Our target was a bacterial DUF2007 domain-containing protein.

Target sequence: MAELVRTNDPVAISVVEGLLTSAEIPYEVADRNMSVLDGLIEVIKVRILVPDERAADARELMAEAELGDWLSG

Starting nanobody, numbered sequentially along the chain: EVQLVESGGGLVKPGGSLRLSCAASGFLSSFKNVAWFRQAPGKEREFVSAILRKGIEFYARSVKGRFTISRDNAKNSLYLQMNSLRAEDTAVYYCAASSSSLKRFVYGDADYWGQGTLVTVSS

A model of the two together, with the target as the first chain:
């Protein structure tokens, strides 16, 4: 599995899920339960993961949608 | 100034179909993104489906496989074919167009909005 995006923005997560679903690219959402607000503790961001063999397709799809600034890396 | 006018809404039974149309007074092809949004009573407006300038179509998870977005540049129109309708699809449906990025668009930052067309799915 390759990381496509890393974010706690629920709108961004929903858009990326919708885009990948529409392109029939399987994905997983990791660390969703680790996003905890505490006044003194940094929270771990949610990761959207795609199969390694689909990672290039997913990145191209994000770039074509002009969402490249959401990509990890 | 561009005006967007939706039509095709109405009352339909669960499992039925409707086709929404959005007629534009300006060229839809000049916009980066065109989309359908919807707002159910008591809920926030939500994204339904979009076509990007390069023809990439994407859909909210709740409607994938049931709804199909399309556009006809010659008729300057955007369409939403809604199949297998459910009670939870009841909402006012809005056409939207934007030259901004998809990122801003999905937060509801569109250049133009229609006034909406009501779809009611009920027994």
């Amino acid at each position: 599995m390759a990381e496509l995006v890393r974010t706690n923005d629920p709108v961004a997560i929903s858009v990326v899920e919708g885009l990948l679903t529409s392109a029939e690219i399987p994905y997983e959402v990791a660390d969703r339960n680790m996003s905890v607000l505490d006044g003194l503790i940094e929270v771990i961001k949610v990761r959207i993961l795609v199969p390694d063999e689909r990672a290039a397709d997913a990145r191209e799809l994000m770039a074509e949608a002009e969402l490249g600034d959401w990509l990890s890396g | 100034e561009v005006q967007l006018v939706e039509s095709g809404g109405g009352l339909v039974k669960p499992g039925g179909s409707l086709r929404l149309s959005c007629a534009a007074s300006g060229f839809l092809s000049s916009f980066k993104n065109v989309a359908w949004f919807r707002q159910a009573p008591g809920k926030e407006r939500e994204f339904v489906s979009a076509i990007l300038r390069k023809g990439i179509e994407f859909y909210a998870r709740s409607v994938k496989g049931r709804f199909t977005i399309s556009r006809d540049n010659a008729k300057n129109s955007l369409y939403l074919q809604m199949n297998s309708l459910r009670a939870e699809d009841t909402a006012v449906y809005y056409c939207a167009a934007s030259s901004s990025s998809l990122k801003r668009f999905v937060y509801g930052d569109a250049d133009y909005w229609g006034q909406g067309t009501l779809v009611t799915v009920s027994s």

Every structure and effect here was computed, by predicting the complex and rating its interface, rather than measured.

## Step 1: Positions 57, 58 and 103

We began with Glu57Thr, Phe58Val and Lys103Ala. In the binder's CDR2 loop, Glu57 grazed target Ser22 and Phe58 rested on target Leu19. In CDR3, Lys103 lay against target Leu67 and Trp70 and formed a salt bridge with Asp69.

The takeaway: predicted binding held steady, so the start remained our working design. Thr57 brushed target Leu19, Val58 met Val15, and Ala103 kept only Trp70. New contacts from binder Phe47 and Arg61 to target Val15 and Ser14 may have offset the lost bridge.

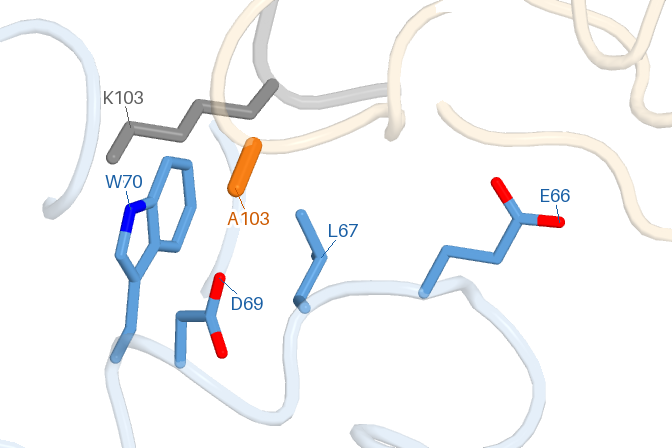
Lys103Ala, with the old side chain gray, the new one orange, and target residues including Leu67, Asp69 and Trp70 blue. Here and below, any dashes link polar atoms that lie close in one sampled model; the description keeps to bonds found in a majority of the models.

## Step 2: Positions 58, 102 and 107

Next came Phe58Leu, Leu102Asp and Tyr107Phe. Phe58 had touched target Leu19, Leu102 touched target Leu67, and Tyr107 hydrogen-bonded to target Asp9 while leaning on Val11.

Predicted binding strength seemed lower than the working design's. No reliable pose emerged, but putting a charge beside leucine and deleting a hydrogen-bonding hydroxyl were both plausible costs.

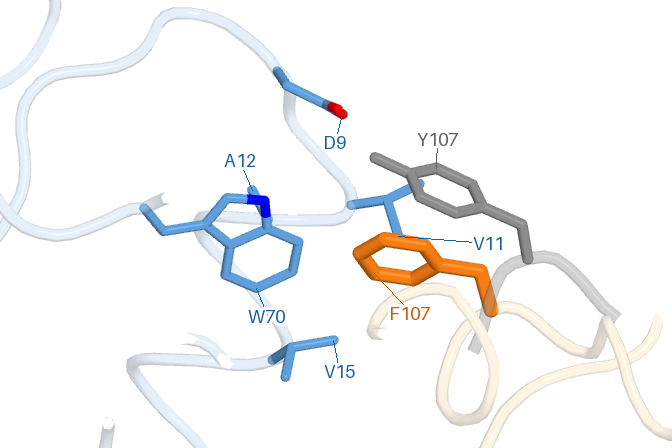
Tyr107Phe, overlaid on the earlier pose, near target Asp9, Val11 and Trp70.

## Step 3: Positions 32 and 58

Lys32Arg altered a CDR1 residue salt-bridged to target Glu66, and Phe58His replaced the ring on target Leu19.

Incorporating the pair was predicted to reduce affinity, and the binder's placement became uncertain. Histidine may have been too polar for that greasy patch, though arginine could also have been responsible.

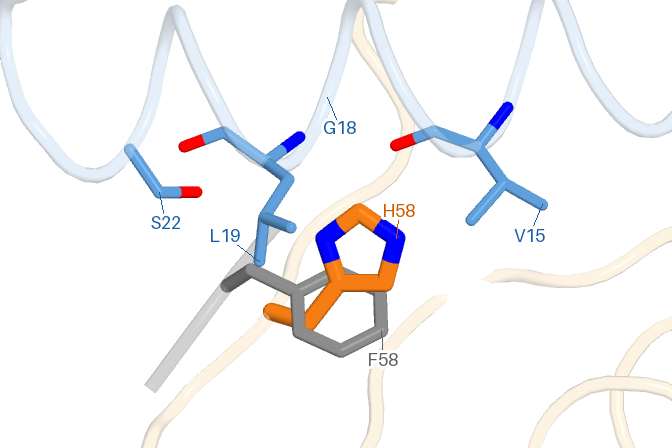
Phe58His near target Val15, Gly18, Leu19 and Ser22.

## Step 4: Positions 32, 58 and 103

Lys32Arg returned with Phe58Trp and Lys103Thr. The two lysines had paired with target Glu66 and Asp69, and the phenylalanine had covered target Leu19.

This binder was modelled as a weaker hit than the working design, with no dependable pose. Tryptophan might have crowded the target helix, and threonine lacked lysine's reach and charge.

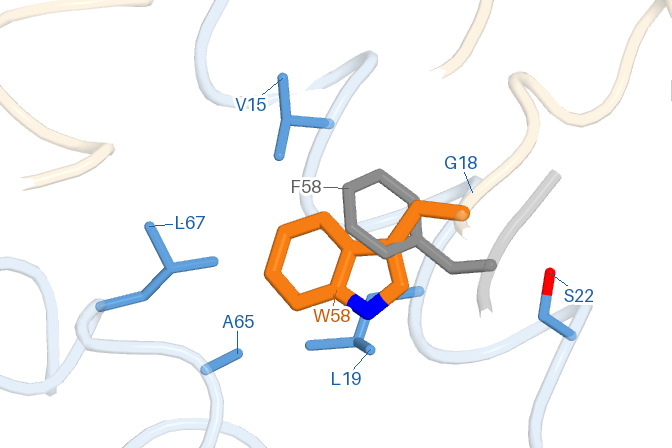
Phe58Trp near target Val15, Leu19 and Leu67.

## Step 5: Positions 32, 52 and 103

Here Lys32Arg joined Leu52Ser and Lys103Tyr, changing the same two salt-bridging lysines and a leucine that sat on target Ala65.

The variant was one to drop, expected to bind worse. It could not be placed with confidence, so lost charge pairing and lost hydrophobic contact were only possible explanations.

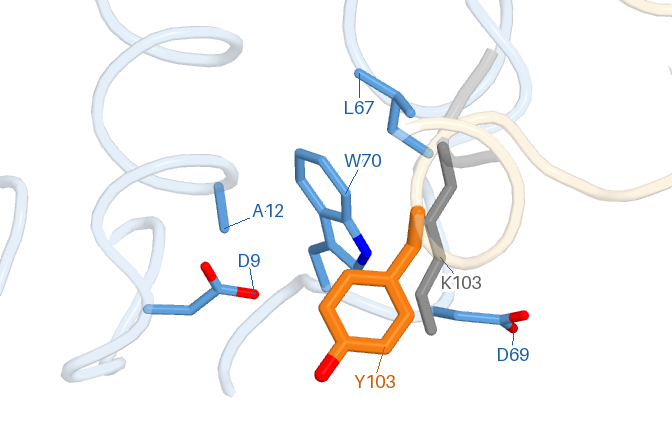
Lys103Tyr near target Leu67, Asp69 and Trp70.

## Step 6: Positions 58, 98 and 103

Phe58Val and Lys103Ala reappeared with Ser98Gly. Phe58 had contacted target Leu19, and Lys103 target Leu67, Asp69 and Trp70. Ser98, in CDR3, had no stable partner.

We flagged this one as probably indistinguishable from the working design in predicted binding, and it was not kept. Val58 reached target Val15 and Leu19, Ala103 retained Trp70, and Gly98 stayed unengaged. Added contacts from binder Phe47, Arg61 and Lys64 perhaps compensated for the missing lysine.

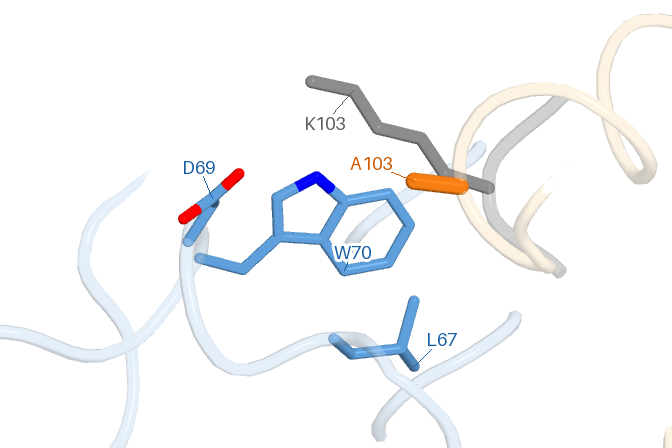
Lys103Ala beside target Leu67, Asp69 and Trp70.

## Step 7: Positions 58, 99 and 103

Phe58Val and Lys103Ala again removed the ring on target Leu19 and the bridge to target Asp69, now alongside Ser99Asn, at a position without lasting contacts.

The takeaway was unchanged predicted binding, so the start stayed. Val58 only skimmed target Val15 and Leu19, Ala103 held Trp70, and Asn99 found no partner. Three similar results suggested that the shared pair traded contacts without net benefit.

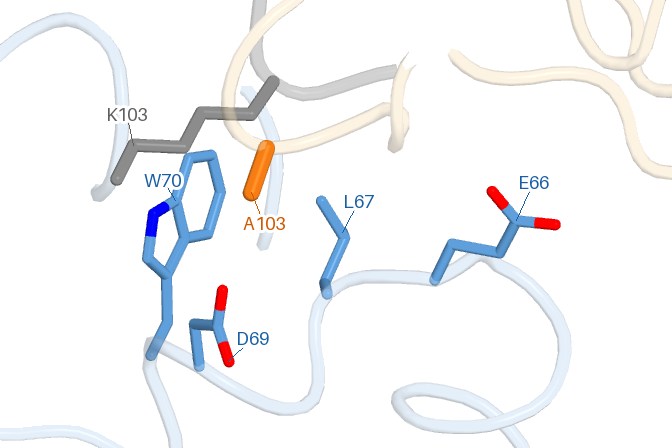
Lys103Ala with target Glu66, Leu67, Asp69 and Trp70.

## Step 8: Positions 58 and 102

Phe58Ile and Leu102Pro changed the residues resting on target Leu19 and Leu67, respectively.

Computed binding strength came out higher, and this became the working design. Ile58 settled against target Val15 and Gly18, and Pro102 against Glu66. Binder Ile56 gained target Leu19 and binder Val106 gained Val11, while the binder's Lys32 and Leu52 lost their holds on Glu66 and Ala65. A compact, branched side chain may have fitted the helix better, but neither swap was tested alone.

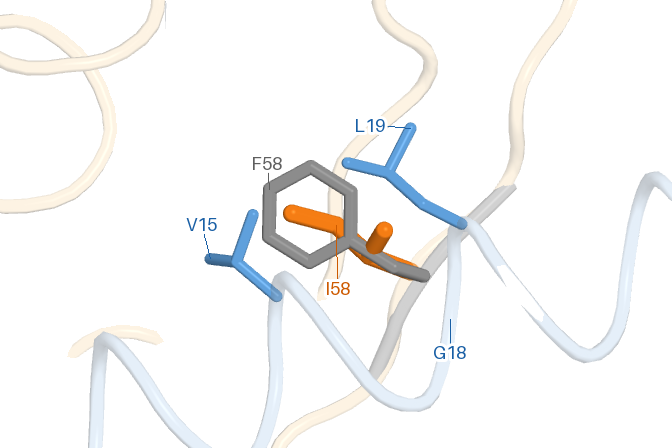
Phe58Ile, with the old binder overlaid on the new pose, near target Val15, Gly18 and Leu19.

## Step 9: Positions 53, 59 and 107

Now consider Arg53Ser, Tyr59Asn and Tyr107Phe. Arg53 had bridged to target Glu66, Tyr59 grazed target Ser14, and Tyr107 hydrogen-bonded to target Asp9 while touching Val11 and Trp70.

Incorporating these was expected to reduce affinity. There was no trustworthy pose to inspect, although removing both a salt bridge and a hydrogen bond offered a likely reason.

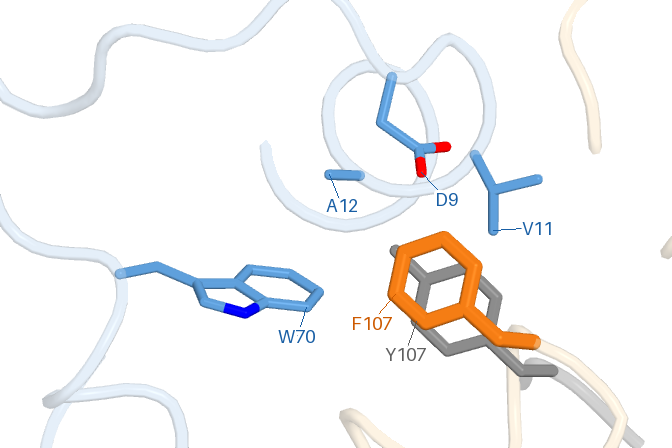
Tyr107Phe near target Asp9, Val11, Ala12 and Trp70.

## Step 10: Positions 54, 59 and 106

Lys54Arg, Tyr59Thr and Val106Ile followed. Lys54 had paired with target Glu64, Tyr59 brushed target Ser14, and Val106 nestled against target Val11 and Val15.

This binder was a comparable hit in the prediction, and the working design stood. Arg54 and Thr59 made only glancing contacts, while Ile106 shifted to target Leu67. Gains and losses elsewhere apparently cancelled out.

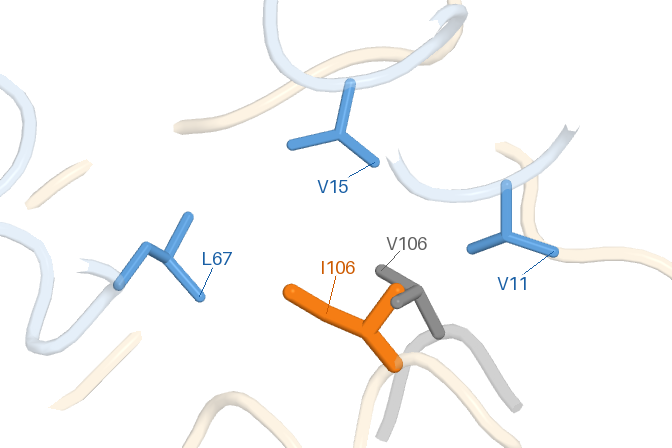
Val106Ile among target Val11, Val15 and Leu67.

## Step 11: Positions 101, 102 and 107

Ser101Gly, Pro102Gly and Tyr107Leu all fell in CDR3. Ser101 had skimmed target Glu66, Pro102 pressed against it, and Tyr107 engaged target Asp9, Val11 and Trp70.

The variant was dropped for poorer predicted binding, and its pose was unresolved. Adjacent glycines may have made the loop too flexible, and leucine could not supply tyrosine's hydrogen bond.

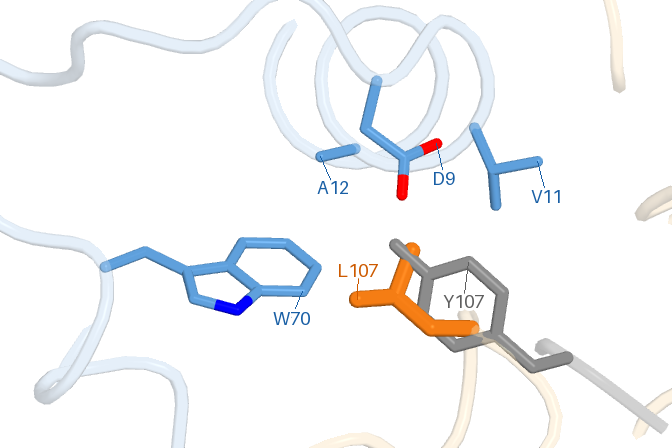
Tyr107Leu near target Asp9, Val11 and Trp70.

## Step 12: Positions 33 and 58

Asn33Gln changed a CDR1 residue with no steady partner, while Ile58Phe restored the ring where isoleucine touched target Val15 and Gly18.

The prediction flagged this as probably looser than the working design, without a convincing pose. Phenylalanine had been accommodated at the start, so perhaps it suited the rearranged interface less well, or perhaps Gln33 disturbed its own loop.

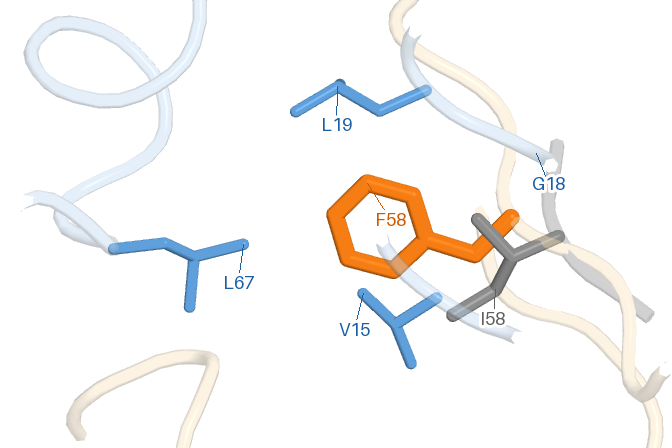
Ile58Phe near target Val15, Gly18 and Leu19.

## Step 13: Positions 56, 57 and 102

Then came Ile56Pro, Glu57Leu and Pro102Leu. Ile56 had sat on target Leu19, Glu57 grazed target Gly18, and Pro102 leaned on target Glu66.

The takeaway: predicted binding improved, and all three were carried forward. Pro56 covered target Leu19 and Ser22, Leu57 still just grazed Gly18, and the restored Leu102 lightly touched Val15, Ala65 and Leu67. Binder Arg53 lost its bridge to target Glu66. Proline may have stiffened CDR2 in a shape matching the helix, though its contribution was not isolated.

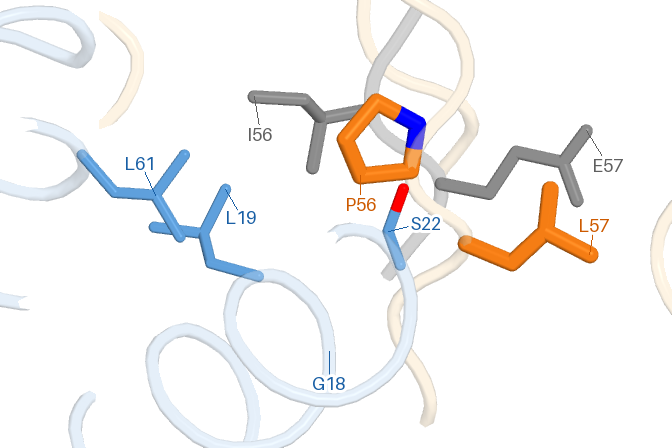
Ile56Pro and Glu57Leu near target Gly18, Leu19 and Ser22.

## Step 14: Positions 32, 57 and 102

Lys32Arg, Leu57Asn and Leu102Val arrived together. Lys32 was again bridging to target Glu66, Leu57 brushed target Gly18, and Leu102 skimmed target Val15, Ala65 and Leu67.

Modelled binding strength fell below the working design's. Yet Arg32 kept the bridge, Asn57 made a backbone hydrogen bond with target Ser22, and Val102 rested on target Leu67. The contacts did not explain the decline.

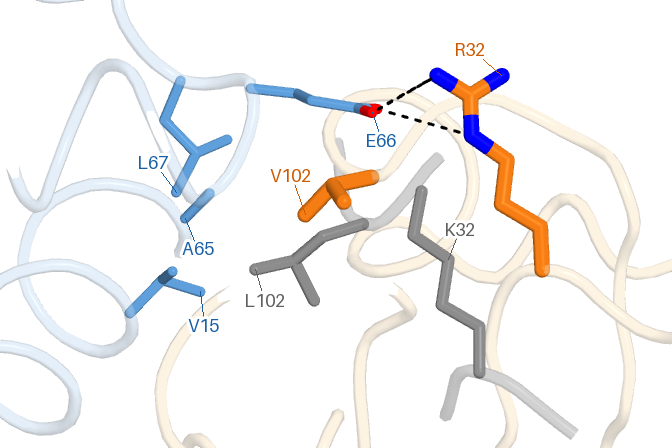
Leu102Val and Lys32Arg near target Val15, Ala65, Glu66 and Leu67.

## Step 15: Positions 100 and 101

Ser100Thr and Ser101Ala changed two CDR3 serines. The first had no regular contact, and the second just reached target Glu66.

Incorporating them lowered predicted affinity. Their own contacts were unchanged, but binder Pro56 lost target Ser22, which hinted at an indirect shift in how the binder sat.

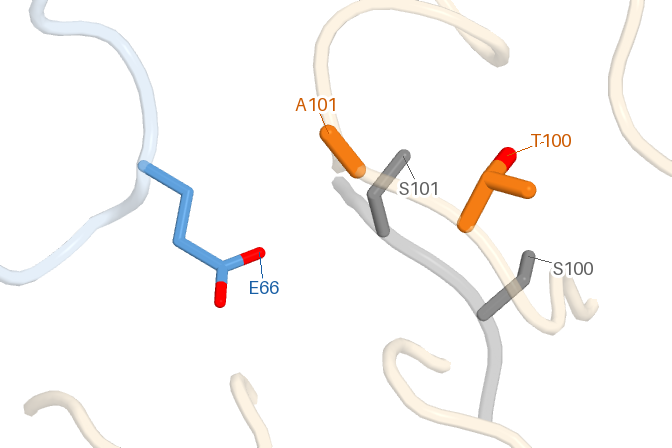
Ser101Ala and Ser100Thr with target Glu66.

## Step 16: Positions 34 and 54

Val34Leu in CDR1 and Lys54Ser in CDR2 replaced residues that, in this working design, had no consistent target contact.

This binder was predicted to be a stronger hit and became the working design. Neither new residue engaged the target, and binder Ile58 lost target Gly18. An effect on loop support was conceivable, but the contacts gave no explanation.

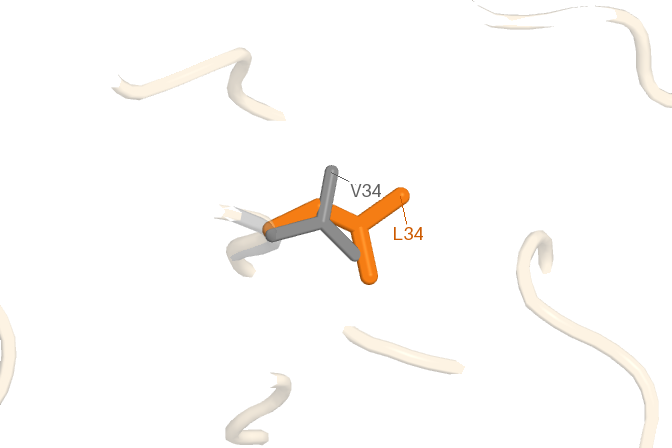
Val34Leu, with no target residue near enough to draw.

## Step 17: Positions 58, 101 and 106

Next were Ile58Leu, Ser101Gly and Val106Thr. Ile58 had lain against target Ser14 and Val15, Ser101 brushed target Glu66, and Val106 fitted against target Val11 and Val15.

This variant was a clear drop, predicted to bind far worse, with no credible pose. Threonine would have put a hydroxyl against two hydrophobic valines, though the altered branching at 58 or the flexible glycine could also have hurt.

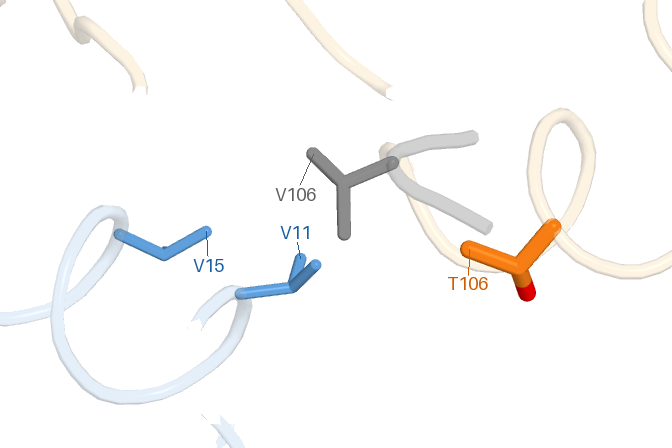
Val106Thr, overlaid on the earlier pose, beside target Val11 and Val15.

## Step 18: Positions 28, 98 and 99

Leu28Ile in CDR1 accompanied Ser98Gly and Ser99Asn in CDR3. None of the old residues steadily touched the target.

The prediction flagged this variant as probably tighter, and it became the working design. The new residues also lacked partners, but binder Leu102 gained target Leu19, suggesting a reshaped CDR3. Each serine swap had appeared earlier in a variant without gain, so their combination, the new background or Ile28 may have mattered.

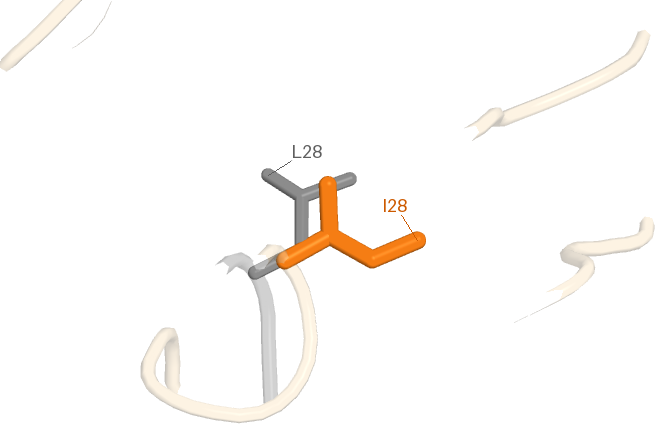
Leu28Ile, with no target residue within drawing range.

## Step 19: Positions 56, 57 and 58

Pro56Ile, Leu57Thr and Ile58Val rewrote a stretch of CDR2. Pro56 had covered target Leu19 and Ser22, Leu57 grazed target Gly18, and Ile58 met target Ser14 and Val15.

The takeaway: predicted binding deteriorated sharply, and no reliable pose remained. Ile56 and Val58 had both been tolerated earlier, so this stretch probably depended on its residues working together and on the surrounding design.

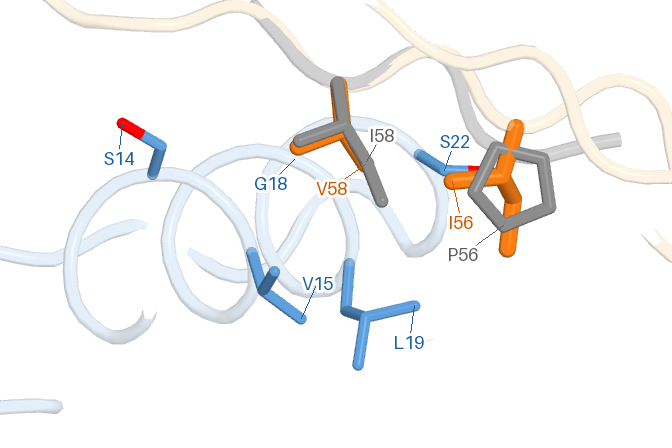
Pro56Ile and Ile58Val, overlaid on the earlier pose, near target Ser14, Val15, Leu19 and Ser22.

## What the predictions favored

The best design came from step 18, with predicted binding far better than the start's. It carried Leu28Ile, Val34Leu, Lys54Ser, Ile56Pro, Glu57Leu, Phe58Ile, Ser98Gly and Ser99Asn.

Final sequence: EVQLVESGGGLVKPGGSLRLSCAASGFISSFKNLAWFRQAPGKEREFVSAILRSGPLIYARSVKGRFTISRDNAKNSLYLQMNSLRAEDTAVYYCAAGNSSLKRFVYGDADYWGQGTLVTVSS

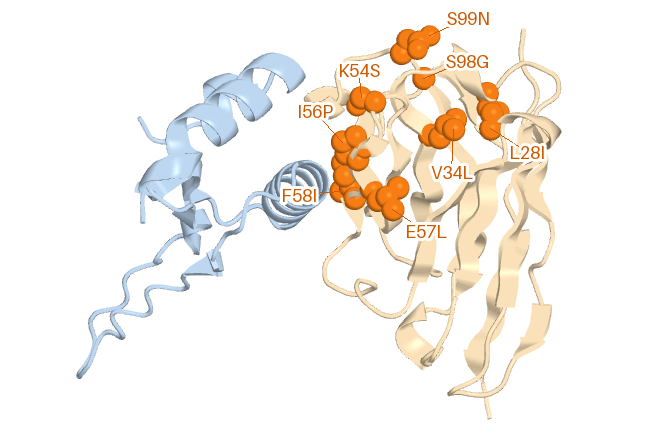
The whole final complex, with the target pale blue, the binder pale orange, and side chains differing from the start as orange spheres.

So what did this target want? The predictions favored compact hydrophobic side chains along its helix from Val11 to Ser22. Binder Pro56 lay on target Leu19 and Ser22, Ile58 on Ser14 and Val15, Leu102 on Val15 and Leu19, and Val106 on Val11 and Val15.

Around that patch, they favored positive charges and hydrogen bonds. Binder Arg61 and Lys64 paired with target Glu17, and Lys64 also bonded to target Tyr27. Binder Tyr59 made a backbone hydrogen bond with target Ser14, and binder Tyr107 offered a hydroxyl to target Asp9 and a ring to Val11. Binder Lys103 bridged to target Asp69, although alanine was tolerated there alongside Val58. Loop positions away from the interface also proved worth varying.

As for what to avoid, predicted binding fell in every variant that replaced binder Tyr107 or Ser101, carried Arg32, put histidine, tryptophan or leucine at 58, or placed a polar side chain at 102 or 106. Those swaps always came with others, so the predictions argued for caution with each without establishing any one as the cause.